The target is a bacterial DUF4287 domain-containing protein.

Target sequence: MSFQAYLDNVETKTGQSAEQLKAAAIDKGLADGSGLAPGVKATAIVDWLKRDFDLGHGHAMSIVAYIKGKRS

Starting antibody Fv, with heavy (HC) and light (LC) chains each numbered sequentially: VH: QITLKESGPTLVKPTQTLTLTCSFSGFSLTNEDMSVGWIRQPPGKALEWLALIYASNTSAHTTSLKTRLTISKDTSKNQVVLTMTNMDPVDTATYYCARGAMFGESFDHTFDIWGQGTTVTVSS VL: ELVLTQPPSVSAAPGQKVTISCSGSSSKMRLLYVSWYQQLPGTAPKLLIYDNNKRPSGIPDRFSGSKSGTSATLGITGLQTGDEADYYCGTVEPILDVHVFGGGTELTVL

Computed backbone of the complex, before any changes:
């Protein structure tokens, strides 16, 4: 699937936009405004998104990419 | 060089539990872009995906066999283990492990490197 | 549940072109990426095509992939007797994280 298709599915499933999930990641210390927080690996964000939002791997990785600055 | 090799029993009896180990080298499940999956092929029949485990704590299983399958990993040993309960003669197949990899900007894992396979016969 | 349907067999003469189709049972297929695998007799499968139309390193450009709507196509030009194999398409249903293979196509080079 395309990146936008992943983000659309995330919003449908969670009720959260990618920007809202990025803000939640920043609040948990997993990200900062420029990307992943220092020392944080993508797998930590994937595990958090699975635990708290029931996102599968590909959908969680699309949010990791969004946090890193991907928009298209 | 990336390699994967399946190991385990070649003959099991009906109702027994099958445990297969995939030992791999040349990559690690510390890499978030990698996974290891299991695919089987009954004699003369099509490939059937069974399960996959990611570098994260996420795994996935084929819907029809989900209650019979467990997949686990030991990242420090470069091993992935598949357990399949209640074996039946219809489960006779060659079992492959394969590396799943996320290429480029795709978030899908594609099976790019395969083991040689191990043939498991289920017979009374 | 998504099913990928392939013709059971195709054949062509050496030097010719052949195509192998892969049809998805659901409109979701329009948004999914397709991979193709070659399985030579007595061997493990080998990845030929990923992301609909991309070749891994070492795959010659006489192997090509395309996708239109709910159908994907593997193209093979300049057929060689060494191309006699089973060919599988594959995809991922991303909501369930379920990997799916087609039923396979036996290619005979006559």

All structures and binding changes here are computational predictions, not observations.

Trial 1. Is binding enhanced over the starting design by HC D33->Y + LC I95->D?

Prediction: Yes, enhanced, and this becomes the running best. HC Y33 rests against target M61, which aspartate only grazed. LC D95 replaces a barely engaged isoleucine and forms a salt bridge with target K13. Either the added packing or the charge pairing could explain the gain.

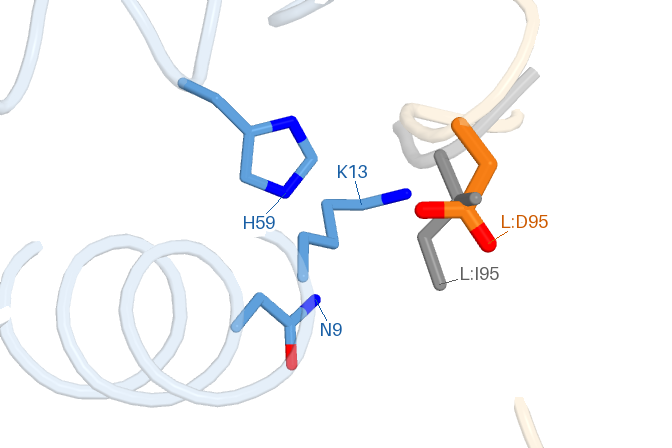
LC I95->D near target N9, K13 and H59, with the old side chain gray, the new one orange and target residues blue. Throughout, dashed lines are the polar contacts of just the one model drawn; the discussion ignores those that don't recur across predictions.

Trial 2. Should HC T30->S + HC Y33->D + LC Y33->F be considered a downgrade from the running best?

Prediction: No, essentially a lateral move, and it is not kept. HC position 30 makes no lasting contact either way, and HC D33 lets go of target M61. LC F33 still lies against target M1 and S2, suggesting that the tyrosine hydroxyl is dispensable there.

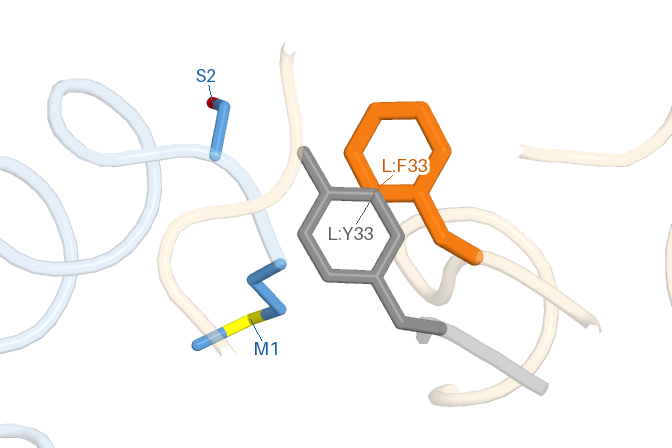
LC Y33->F beside target M1 and S2.

Trial 3. Would one anticipate HC S56->N + HC S106->V + HC D108->W to bind less well than the running best?

Prediction: Yes, much weaker binding is anticipated. HC N56 gains a hydrogen bond to target D47, but HC V106 makes no stable contact and the binder shifts. HC W108 loses aspartate's hydrogen bonds to target Y6 and the M1 backbone, a plausible cause that this trial does not isolate.

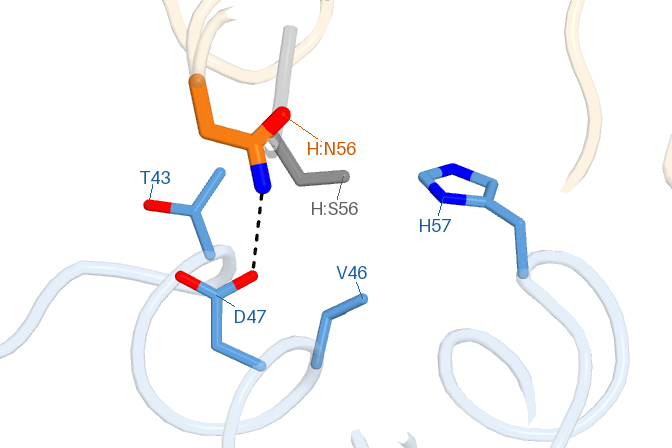
HC S56->N among target T43, V46, D47 and H57.

Trial 4. Is binding enhanced by HC Y54->N?

Prediction: No, diminished. This CDR-H2 residue still touches target H57 and even adds a hydrogen bond to it. A small amide apparently cannot replace the broad surface that an aromatic ring offers histidine.

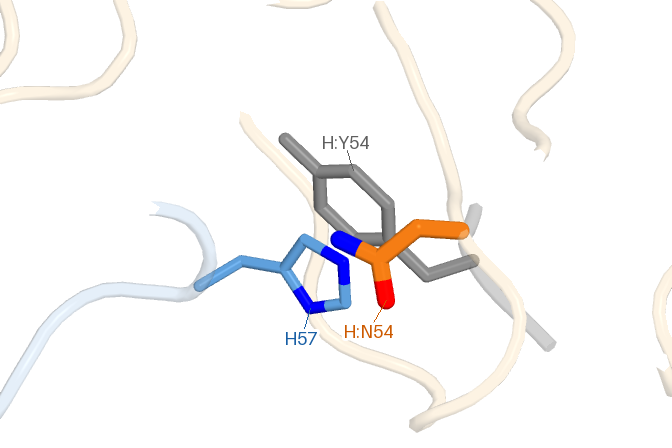
HC Y54->N beside target H57.

Trial 5. Is HC E32->Y + HC S106->G + LC Y33->H a downgrade from the running best?

Prediction: Yes, a large downgrade. HC position 32 trades its salt bridge with target K68 for a hydrogen bond, LC H33 loses target S2, and HC position 106 stays peripheral. HC Y33 also leaves target M61, so several losses may add up.

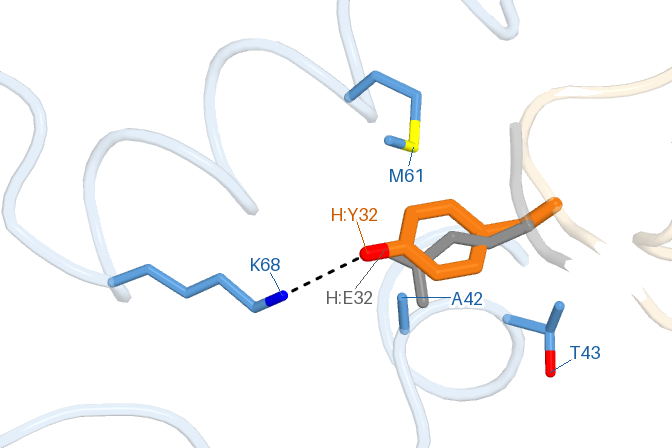
HC E32->Y with target A42, T43, M61 and K68.

Trial 6. Would one expect weaker binding from HC T58->K + LC P94->N + LC D97->T?

Prediction: Yes, far weaker. The variant cannot be placed reliably, so its contacts are unknown. Previously, LC P94 lay against target M1 and Y6, and LC D97 hydrogen-bonded to the target H57 backbone. Disturbing these CDR-L3 contacts may hurt, as may putting HC K58 near the like charge of target K50.

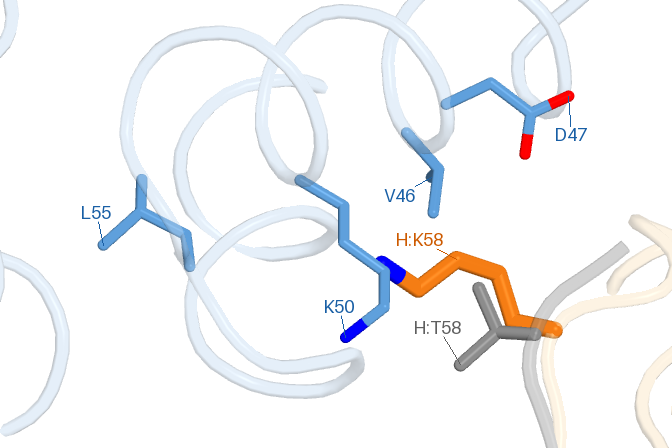
HC T58->K laid onto the earlier design's pose, near target V46, D47, K50 and L55.

Trial 7. Does HC S56->P + HC F107->R enhance binding?

Prediction: No, it is greatly diminished, and no dependable binding arrangement emerges. HC F107 in CDR-H3 had nestled among target F3, Y6, M61, S62, A65 and K70. Charged arginine probably suits this largely nonpolar patch poorly, while proline may distort CDR-H2 beside target T43 and V46.

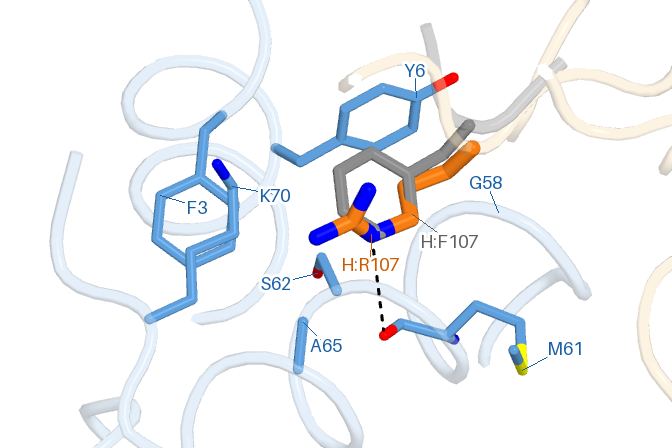
HC F107->R with target F3, Y6, G58, M61, S62, A65 and K70.

Trial 8. Should HC Y54->L count as a downgrade?

Prediction: Yes, a large one. Leucine still touches target H57, so the contacts alone do not explain the drop. Taken with the asparagine result, it suggests that tyrosine's flat ring matters more than hydrophobicity alone.

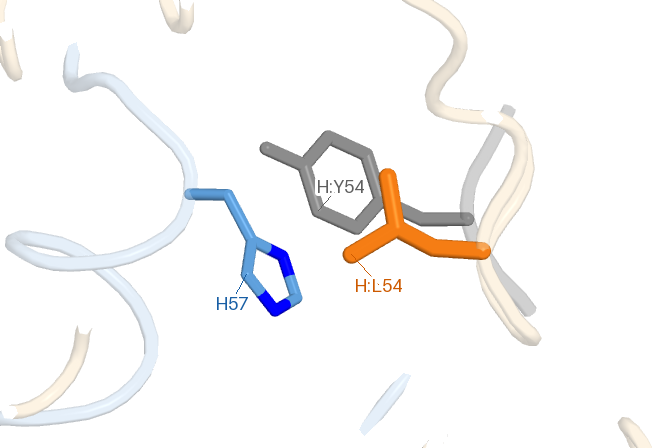
HC Y54->L beside target H57.

Trial 9. Would one anticipate HC E105->D + HC D108->M + LC D97->G to bind less well?

Prediction: Yes, weaker binding is anticipated. HC D105 gains a salt bridge with target K70. However, HC M108 loses the hydrogen bonds to target M1 and Y6, and LC G97 loses the one to target H57. Those losses seem to outweigh the new charge pair.

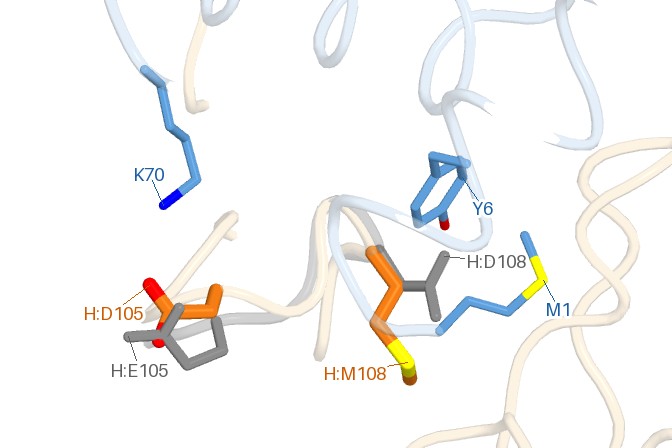
HC E105->D + HC D108->M near target M1, Y6 and K70.

Trial 10. Is binding enhanced by HC E32->S?

Prediction: No, sharply diminished. Serine keeps contact with target M61 but gives up target A42 and the K68 salt bridge. This lone change suggests that glutamate's reach, its charge or both matter in CDR-H1.

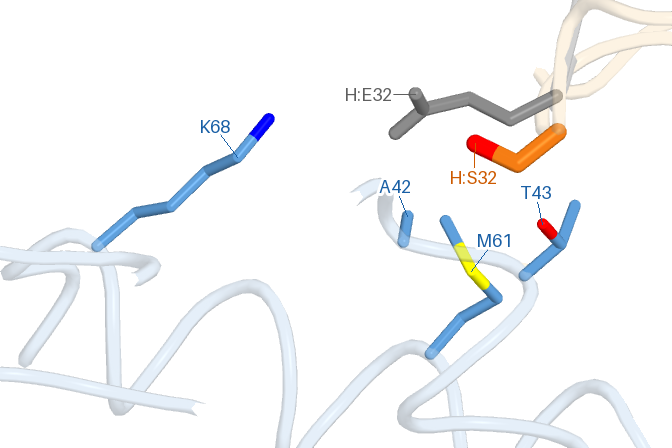
HC E32->S with target A42, T43, M61 and K68.

Trial 11. Is HC S56->I + HC S106->R a step down from the running best?

Prediction: Yes, a downgrade. HC I56 keeps target V46 but exchanges T43 for H57, while HC R106 only brushes target M1. HC D108 also loses its hydrogen bond to target Y6, hinting that the added bulk unsettles other contacts.

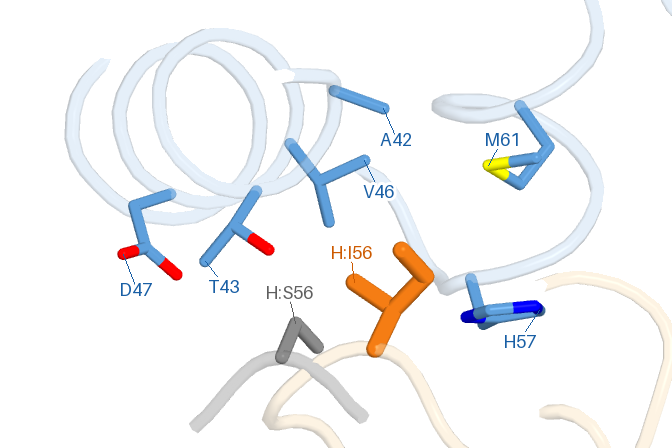
HC S56->I among target A42, T43, V46, D47, H57 and M61.

Trial 12. Would one expect HC E32->L + LC Y33->W + LC D95->Y to weaken binding?

Prediction: Yes, weaker binding is expected. HC L32 lies against target A42, T43 and M61, LC W33 keeps target M1 and S2, and LC Y95 hydrogen-bonds to target N9. The salt bridges to target K68 and K13 both vanish, and neutral contacts apparently fail to compensate.

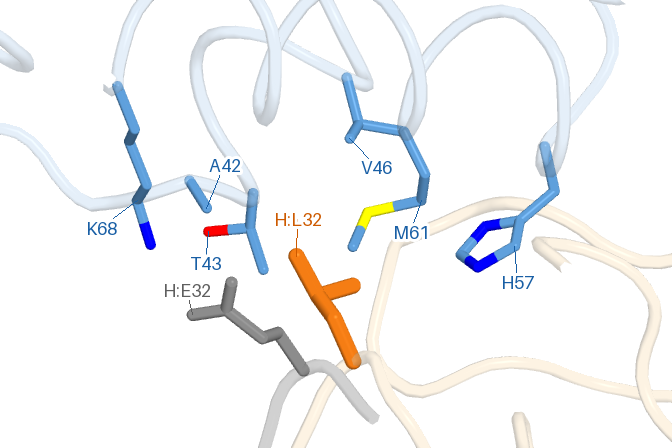
HC E32->L with target A42, T43, V46, H57, M61 and K68.

Trial 13. Does HC A55->L enhance binding?

Prediction: Yes, enhanced, and the change is carried forward. Leucine settles against target T43, which alanine scarcely reached, probably filling spare room beside that helix. HC E32 gains contact with target T43 and a hydrogen bond to H57. The salt bridges to target K68 and K13 are lost, so neither appears indispensable.

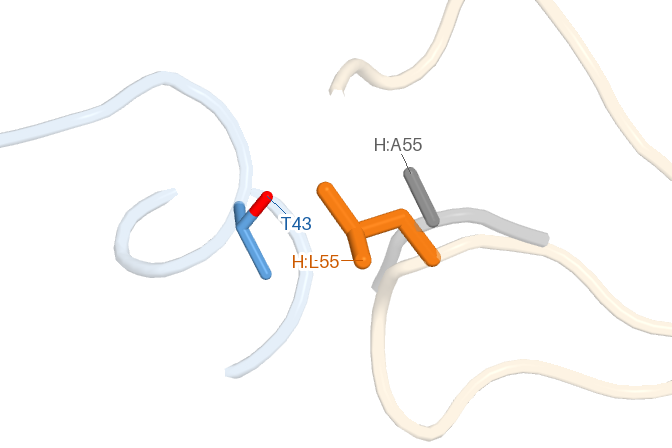
HC A55->L beside target T43.

Trial 14. Should HC Y33->D + HC T58->N + HC D108->E be considered a downgrade?

Prediction: No, an upgrade, and the new running best. HC E108 keeps the hydrogen bond to target Y6 but not M1, HC D33 loosens from target M61, and HC N58 stays marginal. These contacts do not explain the gain. It may come from new packing elsewhere: HC M102, HC F107 and LC P94 meet target M61, G58 and H59, respectively.

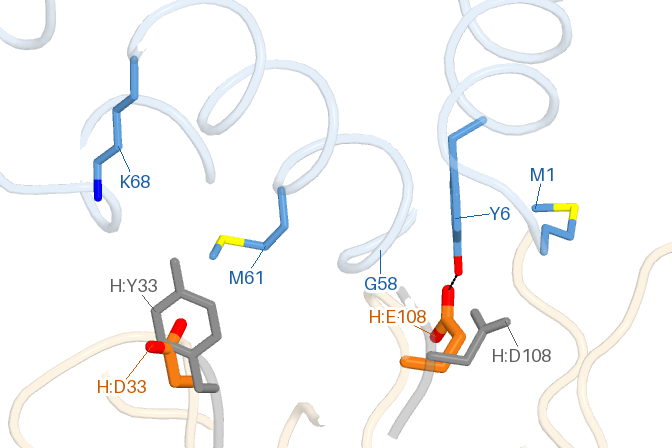
HC D108->E + HC Y33->D with target M1, Y6, G58, M61 and K68.

Trial 15. Would one anticipate weaker binding from HC Y54->H + HC S56->H + LC P94->Y?

Prediction: Yes, far weaker, with no trustworthy placement on the target. The variant replaces the tyrosine against target H57 and the rigid proline against target M1 and H59, and enlarges a serine near target T43 and D47. Any of these could spoil the fit.

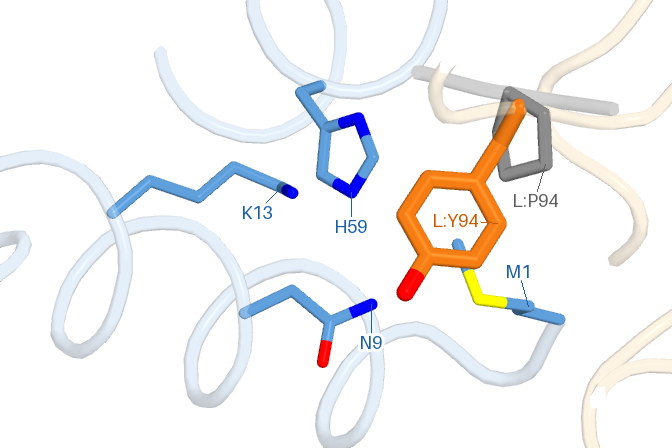
LC P94->Y laid onto the earlier design's pose, near target M1, N9, K13 and H59.

Trial 16. Is binding enhanced by HC F107->W?

Prediction: No, diminished. Tryptophan keeps most of phenylalanine's neighbors and adds a backbone hydrogen bond with target M1, but loses target G58. HC M102 and LC P94 also part from target M61 and H59, respectively, suggesting that the larger ring displaces surrounding packing.

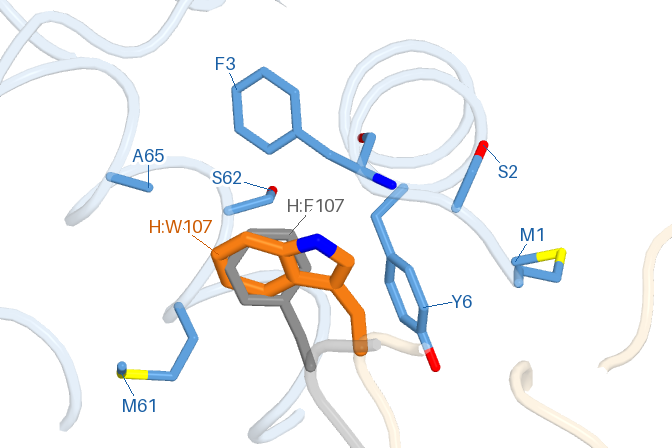
HC F107->W among target M1, S2, F3, Y6, M61, S62 and A65.

The overall best comes from trial 14 and is predicted to bind far better than the start. It carries HC A55->L + HC T58->N + HC D108->E + LC I95->D, with HC position 33 back at aspartate.

Final sequence: VH: QITLKESGPTLVKPTQTLTLTCSFSGFSLTNEDMSVGWIRQPPGKALEWLALIYLSNNSAHTTSLKTRLTISKDTSKNQVVLTMTNMDPVDTATYYCARGAMFGESFEHTFDIWGQGTTVTVSS VL: ELVLTQPPSVSAAPGQKVTISCSGSSSKMRLLYVSWYQQLPGTAPKLLIYDNNKRPSGIPDRFSGSKSGTSATLGITGLQTGDEADYYCGTVEPDLDVHVFGGGTELTVL

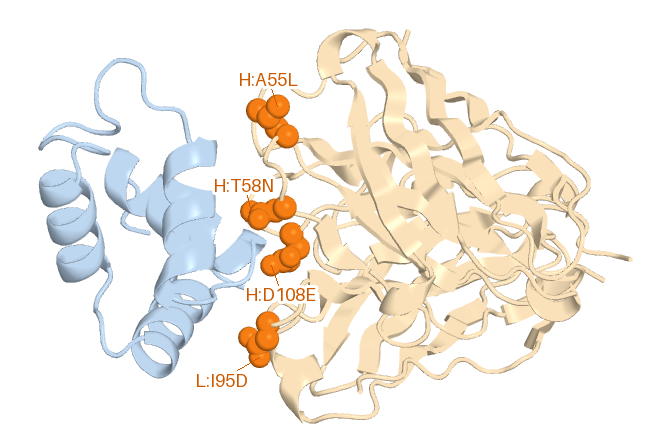
The final complex, with the target pale blue, the binder pale orange and side chains that differ from the start as orange spheres.

The predictions favor phenylalanine at HC 107 for the patch around target F3, Y6 and M61, tyrosine at HC 54 against target H57, and glutamate at HC 32, which in the final model hydrogen-bonds to target T43 and H57. They also prefer leucine to alanine at HC 55. Single changes support each of these choices.

Less certainly, combined changes favor acidic side chains at HC 108 for target Y6, LC 95 for target K13 (a salt bridge present again in the final model) and LC 97 for the target H57 backbone. Around target M1, they favor LC P94 and tyrosine or phenylalanine at LC 33.

The predictions argue against enlarging or charging HC 107, removing the ring at HC 54, neutralizing HC 32 or adding bulk at HC 56. An extra hydrogen bond or salt bridge tends not to pay when established contacts are lost along the way.